# Substitutions in a minibinder against a secreted protein

The surface this binder covers is mostly helical, with many arginines and lysines lying beside nonpolar side chains. It belongs to a target identified simply as a secreted protein.

Target sequence: MRTATTTALALTTVATLLATVGAASADSGTPSPGSTPTGDGAKALCKRVPKIEKRLERALDRLQGDAAQRGSISRLEKRVQNARKAGHSEIETYLNDKLTFRRSLVPTLEKRQKDLAPVKAWCKANKDGAGK

Starting binder: QTVDGFELDEDESSMDSEFAYAYFLHNADLLSKPEFRRLQRRFVRAARAVQRAKRAGDEDGIDRAEDELDDIFLAALEFSD

Here is the predicted structure of the unmutated complex.
């Protein structure tokens, strides 16, 4: 992660954060060299599908709320508009950068939600990943 | 780049860790606020708890830590407004 200056550059987008996970350094999580994965983690994933569904729904509901909903895209859009109307262009630019990131979370979360549906079906058809 | 010295481990992370991790990195400007720093410390503790529970095969521990991460992510979204 040393060369990363922003999440978008070092980690690409929120959608690709998994690809940049590195070794932890100096705590109980201090890594030892690990073997490469021998499996895909399907059993663990299948166990967690219901919780993942709920959590994706909660996050999307918050992001897609109206301007009165704290944490929503609409609320941040209103703040950007207010800065623009006030002629506060430096504030508008700063808030717009935050808005760009907040907006980027929605397609990432929707993609995971969409992709989880066939995983759920596969889990039901394959003993929740207990097969050989 | 880390969140308070914590690096996300893809194999031992959760979805909630991933989104909260990215959120804290992208909104580091809010760390001047003590309440946001406290929220980040909560995140690091919960993210490490997921890692420990996964290593131990402790399913209840994973569930509790992931529920906390979900709450932390939603709180971080609200805080930045």
């Amino acid at each position: 992660m040393r060369t990363a200056t922003t999440t978008a550059l070092a980690l690409t987008t929120v959608a690709t954060l998994l690809a940049t996970v590195g070794a932890a350094s100096a705590d109980s999580g201090t890594p030892s060299p690990g073997s490469t994965p021998t499996g895909d983690g399907a059993k663990a994933l299948c166990k967690r599908v219901p919780k993942i569904e709920k959590r994706l729904e909660r996050a999307l509901d918050r992001l897609q709320g109206d301007a009165a909903q704290r944490g929503s895209i609409s609320r941040l859009e209103k703040r950007v508009q207010n800065a623009r109307k006030a002629g506060h262009s430096e504030i508008e630019t700063y808030l717009n950068d935050k808005l760009t990131f907040r907006r980027s979370l929605v397609p990432t979360l929707e993609k995971r939600q969409k992709d989880l549906a066939p995983v759920k079906a596969w889990c039901k058809a394959n003993k929740d990943g207990a097969g050989k | 780049q880390t969140v308070d010295g914590f690096e996300l481990d893809e194999d031992e992370s959760s979805m909630d860790s991933e989104f909260a991790y990215a959120y804290f990195l992208h909104n580091a400007d809010l760390l001047s606020k003590p309440e946001f720093r406290r929220l980040q410390r909560r995140f690091v503790r919960a993210a490490r708890a997921v890692q420990r529970a996964k290593r131990a095969g402790d399913e209840d521990g994973i569930d509790r830590a992931e529920d906390e991460l979900d709450d932390i992510f939603l709180a971080a979204l609200e805080f930045s407004d």

The 81-residue binder meets this surface mainly through helices 1 and 3. All structures and binding effects here are inferred by computation, not measured. Each candidate carries substitutions in the binder and is compared with the baseline, the best design so far.

## 1. E18I

Glu18 in helix 1 forms a salt bridge with target Arg112. What is the predicted effect of E18I on binding?

Negative, and strongly so. The candidate cannot be placed reliably on the target. Losing the charge may matter, but there are no dependable contacts to check.

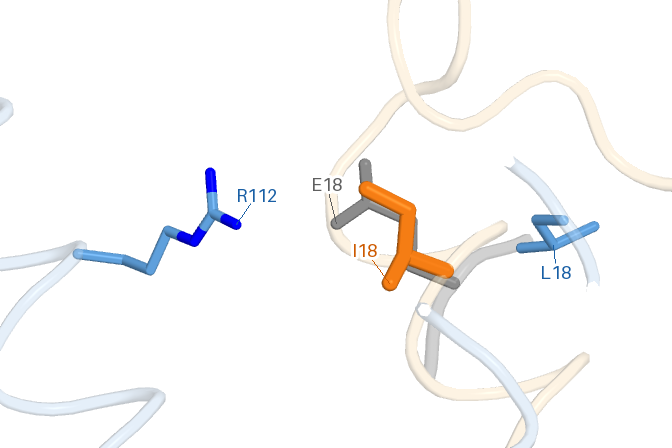
E18I near target Leu18 and Arg112, with the old side chain gray, the new one orange and target residues blue. Here and below, any dashes link polar atoms that lie close in one sampled model; the text follows the consensus of the predictions, so the two can differ.

## 2. D9N

Asp9 lies in a binder loop with no lasting target contact. Is D9N enhancing, neutral or detrimental for modelled affinity?

Neutral, so the baseline stays. The binder shifts, but Asn9 also finds no steady partner, which probably makes the charge dispensable.

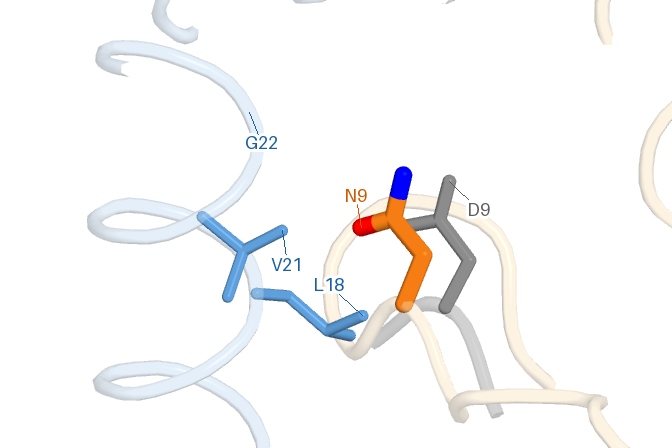
D9N with target Leu18, Val21 and Gly22.

## 3. D16F/D70S

Asp16 in helix 1 pairs with target Arg55, while Asp70 in helix 3 touches that arginine and pairs with target Arg58. How would you characterise D16F/D70S?

Favourable: predicted binding improves greatly, and this becomes the baseline. Phe16 lies against target Arg55 and Ala59, and Ser70 still touches Arg55. The binder shifts, losing salt bridges to target Arg48. Added nonpolar contact may outweigh the lost charge pairs, though neither substitution can be credited alone.

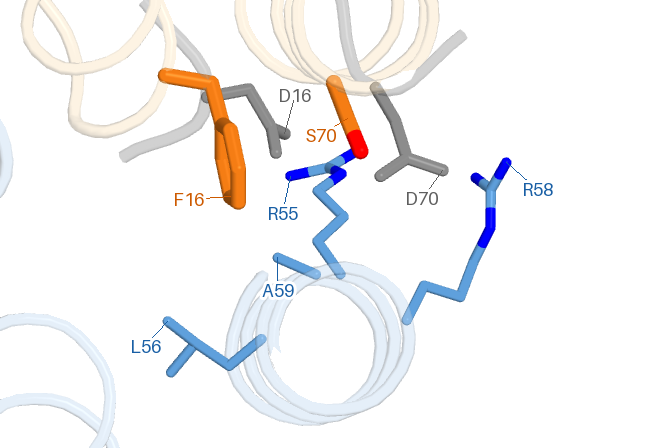
D16F/D70S with target Arg55, Leu56, Arg58 and Ala59.

## 4. M15E

Met15 in helix 1 rests against target Leu56 and Arg112. Does M15E give better predicted affinity than the baseline?

No, about equal, and Met15 stays. Glu15 touches target Val21 instead, perhaps trading one contact for another of similar value.

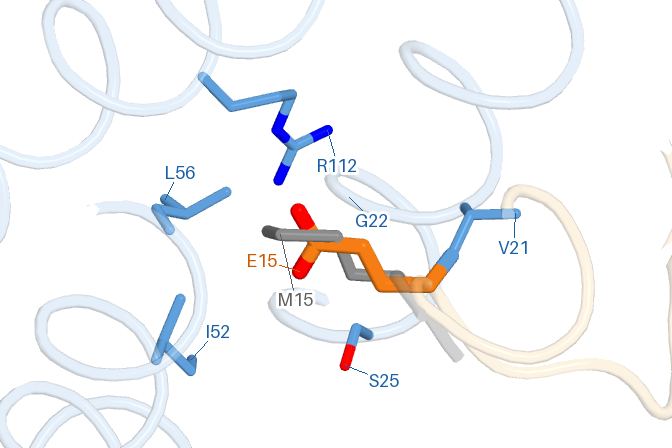
M15E with target Val21, Leu56 and Arg112.

## 5. F16E/D29Y

In helix 1, Phe16 contacts target Arg55 and Ala59, while Asp29 hydrogen-bonds to target Tyr94 and pairs with Lys98. Does F16E/D29Y leave modelled binding better or worse?

Far worse. Glu16 gains a salt bridge to Arg55 but loses Ala59. Tyr29 touches Tyr94 without either polar link, and binder Asn27 loses its hydrogen bond to Lys98. Either substitution could be responsible.

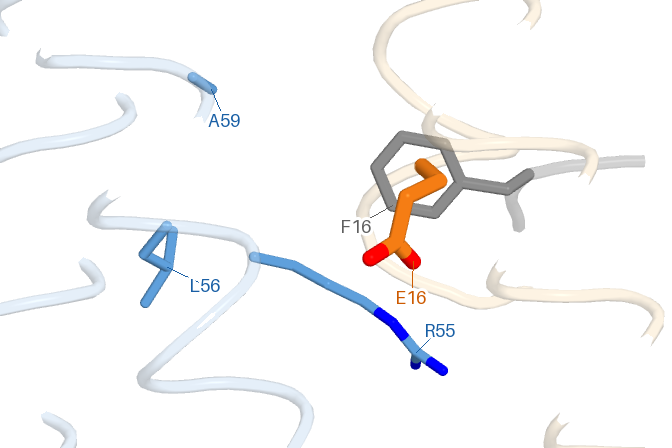
F16E with target Arg55, Leu56 and Ala59.

## 6. L74Y/E78W

In helix 3, Leu74 touches target Arg58, Ala59 and Arg62, and Glu78 makes a backbone hydrogen bond with target Arg70. Gain, loss or no change from L74Y/E78W?

A loss in predicted binding. Tyr74 misses Ala59, and Trp78 lies against Arg62 and Arg70 without the hydrogen bond. The binder shifts, possibly to accommodate the larger rings.

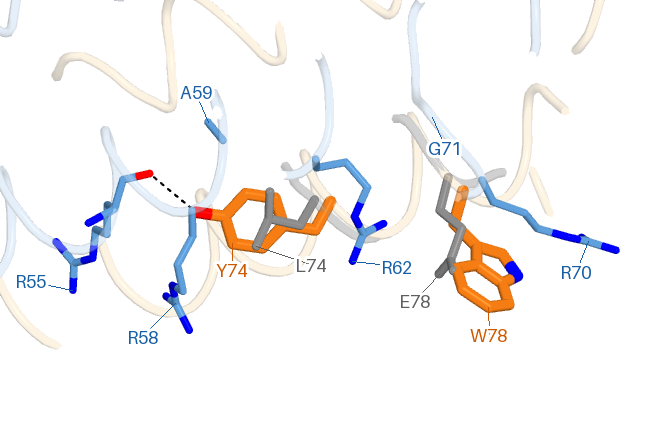
L74Y/E78W with target Arg58, Ala59, Arg62 and Arg70.

## 7. L25V

Leu25 in helix 1 has no consistent target partner. What is the computed effect of L25V on binding?

Positive, and it joins the baseline. Val25 touches target Thr6, while binder Asp63 moves its close contact from target Lys51 to Arg48. The shorter branched side chain may let the helix settle more comfortably.

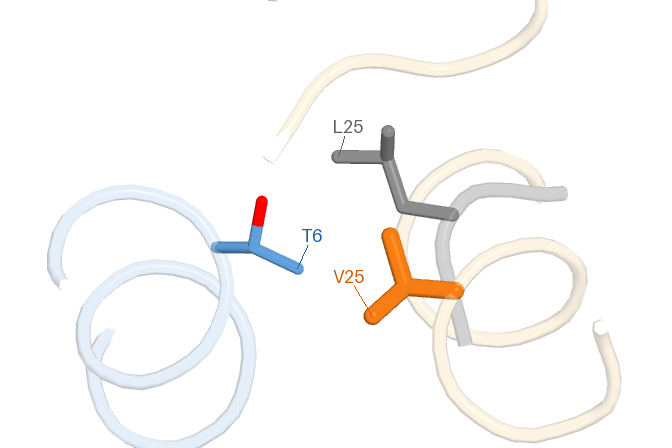
L25V with target Thr6.

## 8. D63S

Asp63 in helix 3 touches target Arg48 and forms salt bridges with Lys51 and Arg55. How would you classify the effect of D63S on predicted affinity?

Highly detrimental. Ser63 hydrogen-bonds to Lys51 and retains a backbone hydrogen bond with Arg55, but the salt bridges disappear and the binder moves. A neutral hydroxyl seems a poor replacement for a carboxylate amid so much positive charge.

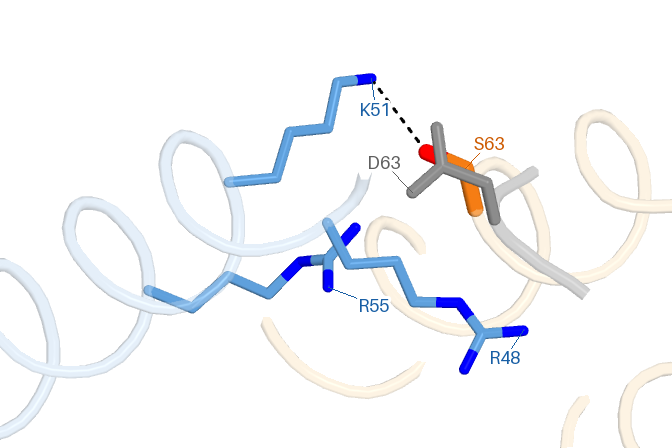
D63S with target Arg48, Lys51 and Arg55.

## 9. F19N/L74E

Phe19 in helix 1 sits against target Thr108 and Leu109, and binder Leu74 against target Arg58 and Arg62. How would you describe the effect of F19N/L74E?

Unfavourable: modelled binding suffers badly. Asn19 only grazes its neighbours, Glu74 pairs with target Arg55 and Arg58, and binder Phe16 leaves target Ala59. The new salt bridges apparently cannot repay the lost nonpolar contact, though each substitution's share is unknown.

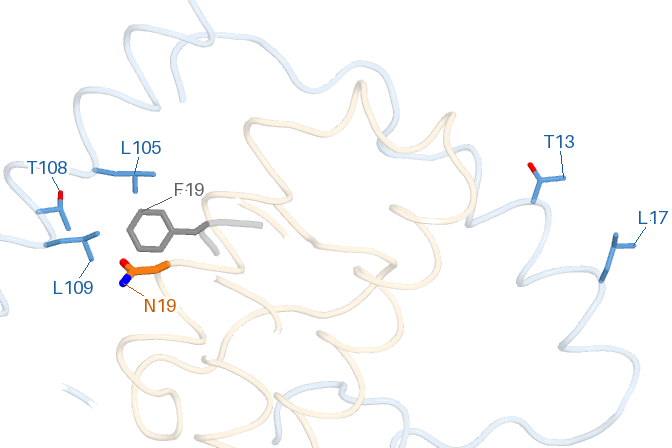
F19N with target Leu105, Thr108 and Leu109.

## 10. L77Y

Leu77 in helix 3 meets target Leu63. Is L77Y expected to improve on the baseline's affinity?

No, predicted affinity is much poorer, and no trustworthy bound arrangement emerges. Tyrosine may be too bulky or polar for this leucine-to-leucine contact.

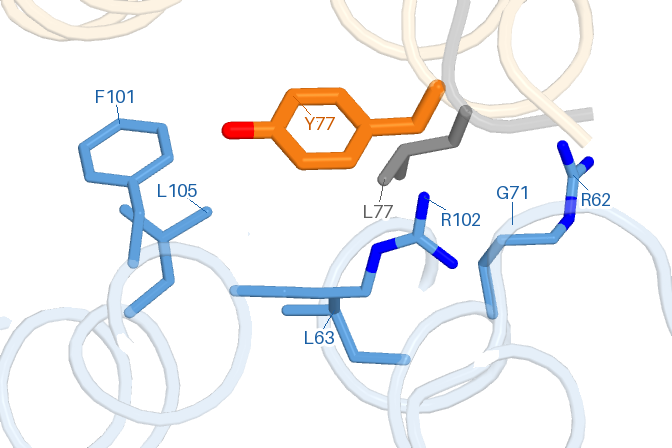
L77Y with target Leu63, Phe101 and Arg102.

## 11. F79A

Phe79, near the end of helix 3, only brushes target Arg70. Is computed binding better or worse with F79A?

Better, and the substitution is carried forward. Ala79 is just as marginal to the interface. Binder Asp63 regains close contact with target Lys51, while binder Ala22 loses target Phe101. These changes do not clearly explain the improvement.

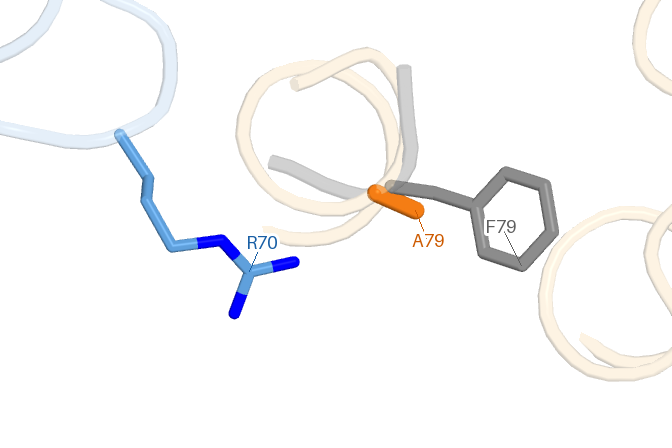
F79A with target Arg70.

## 12. D67E

Asp67 in helix 3 forms salt bridges with target Lys51 and Arg55. Does D67E bring a gain, a loss or no change?

Essentially no change in predicted binding, so Asp67 stays. The longer Glu67 pairs with target Arg55 and Arg58, suggesting that either acid can find partners here.

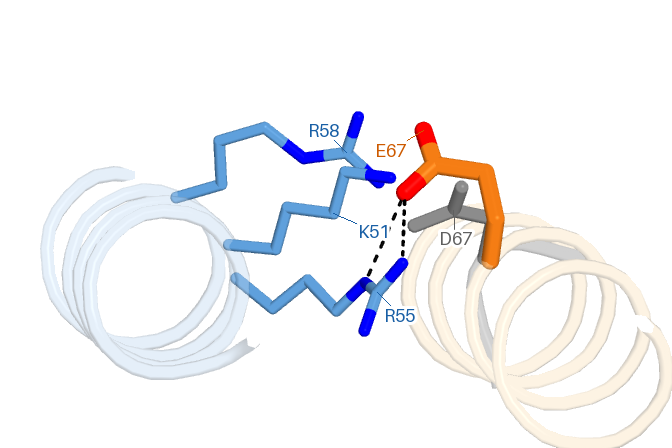
D67E with target Lys51, Arg55 and Arg58.

## 13. L30S

Leu30 in helix 1 lightly touches target Tyr94 and Lys98. How does L30S affect modelled binding?

Negatively. Ser30 grazes only Lys98, and the binder shifts, losing distant contacts such as that of its Phe16 with target Leu56. Leucine may help indirectly by keeping the binder in position.

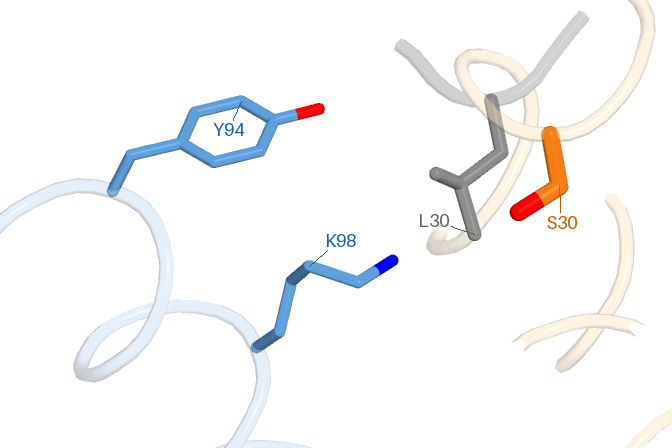
L30S with target Tyr94 and Lys98.

## 14. F16L/D60E

Binder Phe16 now covers target Arg55, Leu56 and Ala59, and Asp60 in helix 3 pairs with target Lys47 and Arg48. Is F16L/D60E enhancing, neutral or detrimental?

Severely detrimental to predicted affinity. Leu16 keeps only Arg55, and Glu60 has no stable partner. Both substitutions preserve general chemistry, so shape or reach probably matters at one or both positions.

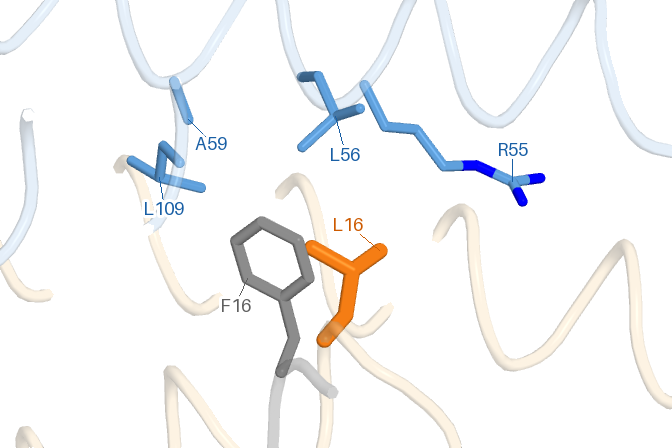
F16L with target Arg55, Leu56 and Ala59.

## 15. D63R

Binder Asp63 now forms salt bridges with target Arg48, Lys51 and Arg55. How would you characterise D63R?

Very unfavourable: computed binding falls sharply. Arg63 holds no steady contact, and binder Asp60 loses its bridge to Arg48 as the binder moves. Repulsion is plausible, but the result with serine suggests that losing the acid is already costly.

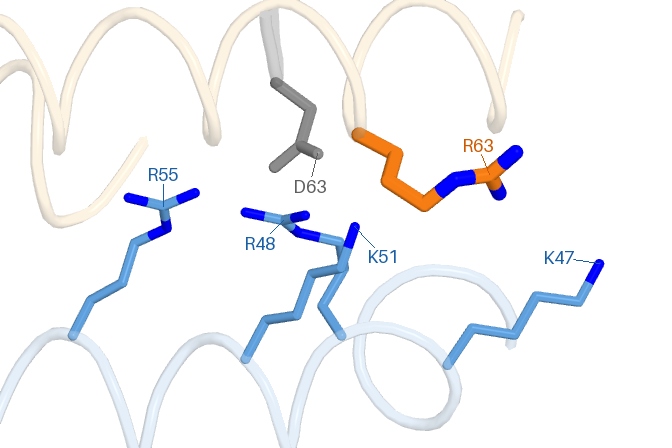
D63R with target Lys47, Arg48, Lys51 and Arg55.

## 16. L74F

Binder Leu74 nestles among target Arg58, Ala59 and Arg62. Does L74F give better modelled affinity than the baseline?

No, far poorer. Phe74 loses Arg62, and in the shifted complex binder Phe16 loses target Leu56 and Ala59. The site appears to suit leucine's shape, with nonpolar character alone being insufficient.

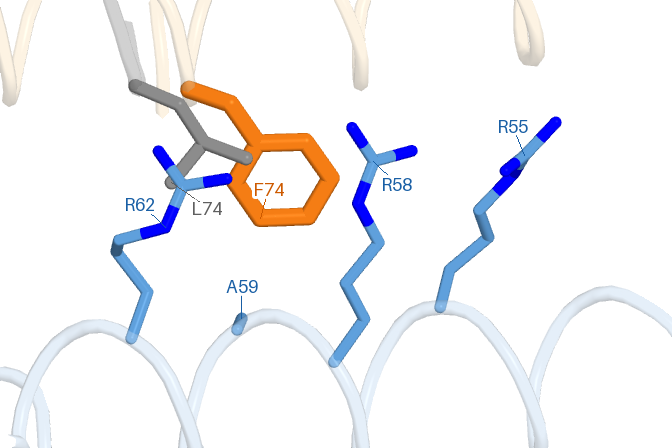
L74F with target Arg58, Ala59 and Arg62.

## 17. E78K

Binder Glu78 pairs with target Arg62 and meets target Arg70 through close contact and a backbone hydrogen bond. Does E78K leave binding better or worse?

Neither: predicted binding looks about equal, and Glu78 stays. Lys78 loses Arg62 but keeps both links to Arg70, suggesting that this salt bridge contributes little.

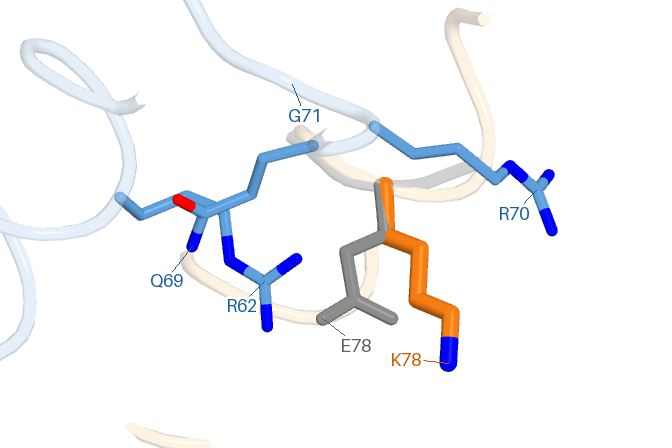
E78K with target Arg62 and Arg70.

## What the target wants from a binder

The best design carries D16F/L25V/D70S/F79A. Its interface is confidently modelled, and it is predicted to bind far better than the start.

Final binder: QTVDGFELDEDESSMFSEFAYAYFVHNADLLSKPEFRRLQRRFVRAARAVQRAKRAGDEDGIDRAEDELSDIFLAALEASD

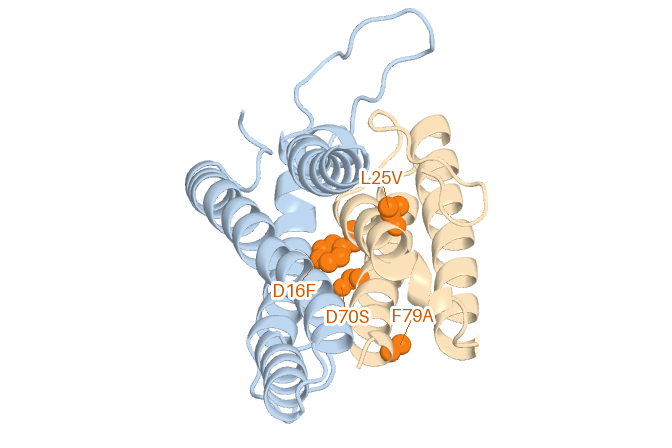
The final complex, with the target pale blue, the binder pale orange and side chains that differ from the start as orange spheres.

The predictions favour acids along helix 3, facing target Lys47, Arg48, Lys51, Arg55 and Arg58. The clearest case is binder Asp63, where both serine and arginine fare much worse. Binder Asp60, Asp67 and Asp71 extend this network, and position 67 accepts either acid.

They also favour well-fitted nonpolar side chains: binder Phe16 and Leu74 around target Ala59, Leu77 against target Leu63, and Phe19 against target Thr108 and Leu109. Binder Asn27 and Asp29 add polar links to target Lys98. The evidence for positions 16, 19, 29, 60 and 70 comes only from paired substitutions, and positions 27 and 71 are untested. At the binder's margins, Val25, Leu30 and Ala79 are preferred, while position 15 tolerates glutamate and 78 tolerates lysine.

The predictions argue against aromatic rings at 74 or 77 and against removing the acid at 63. They also discourage adding acids wherever the target offers an arginine: candidates with glutamate at 16 or 74 gain salt bridges yet rank far lower.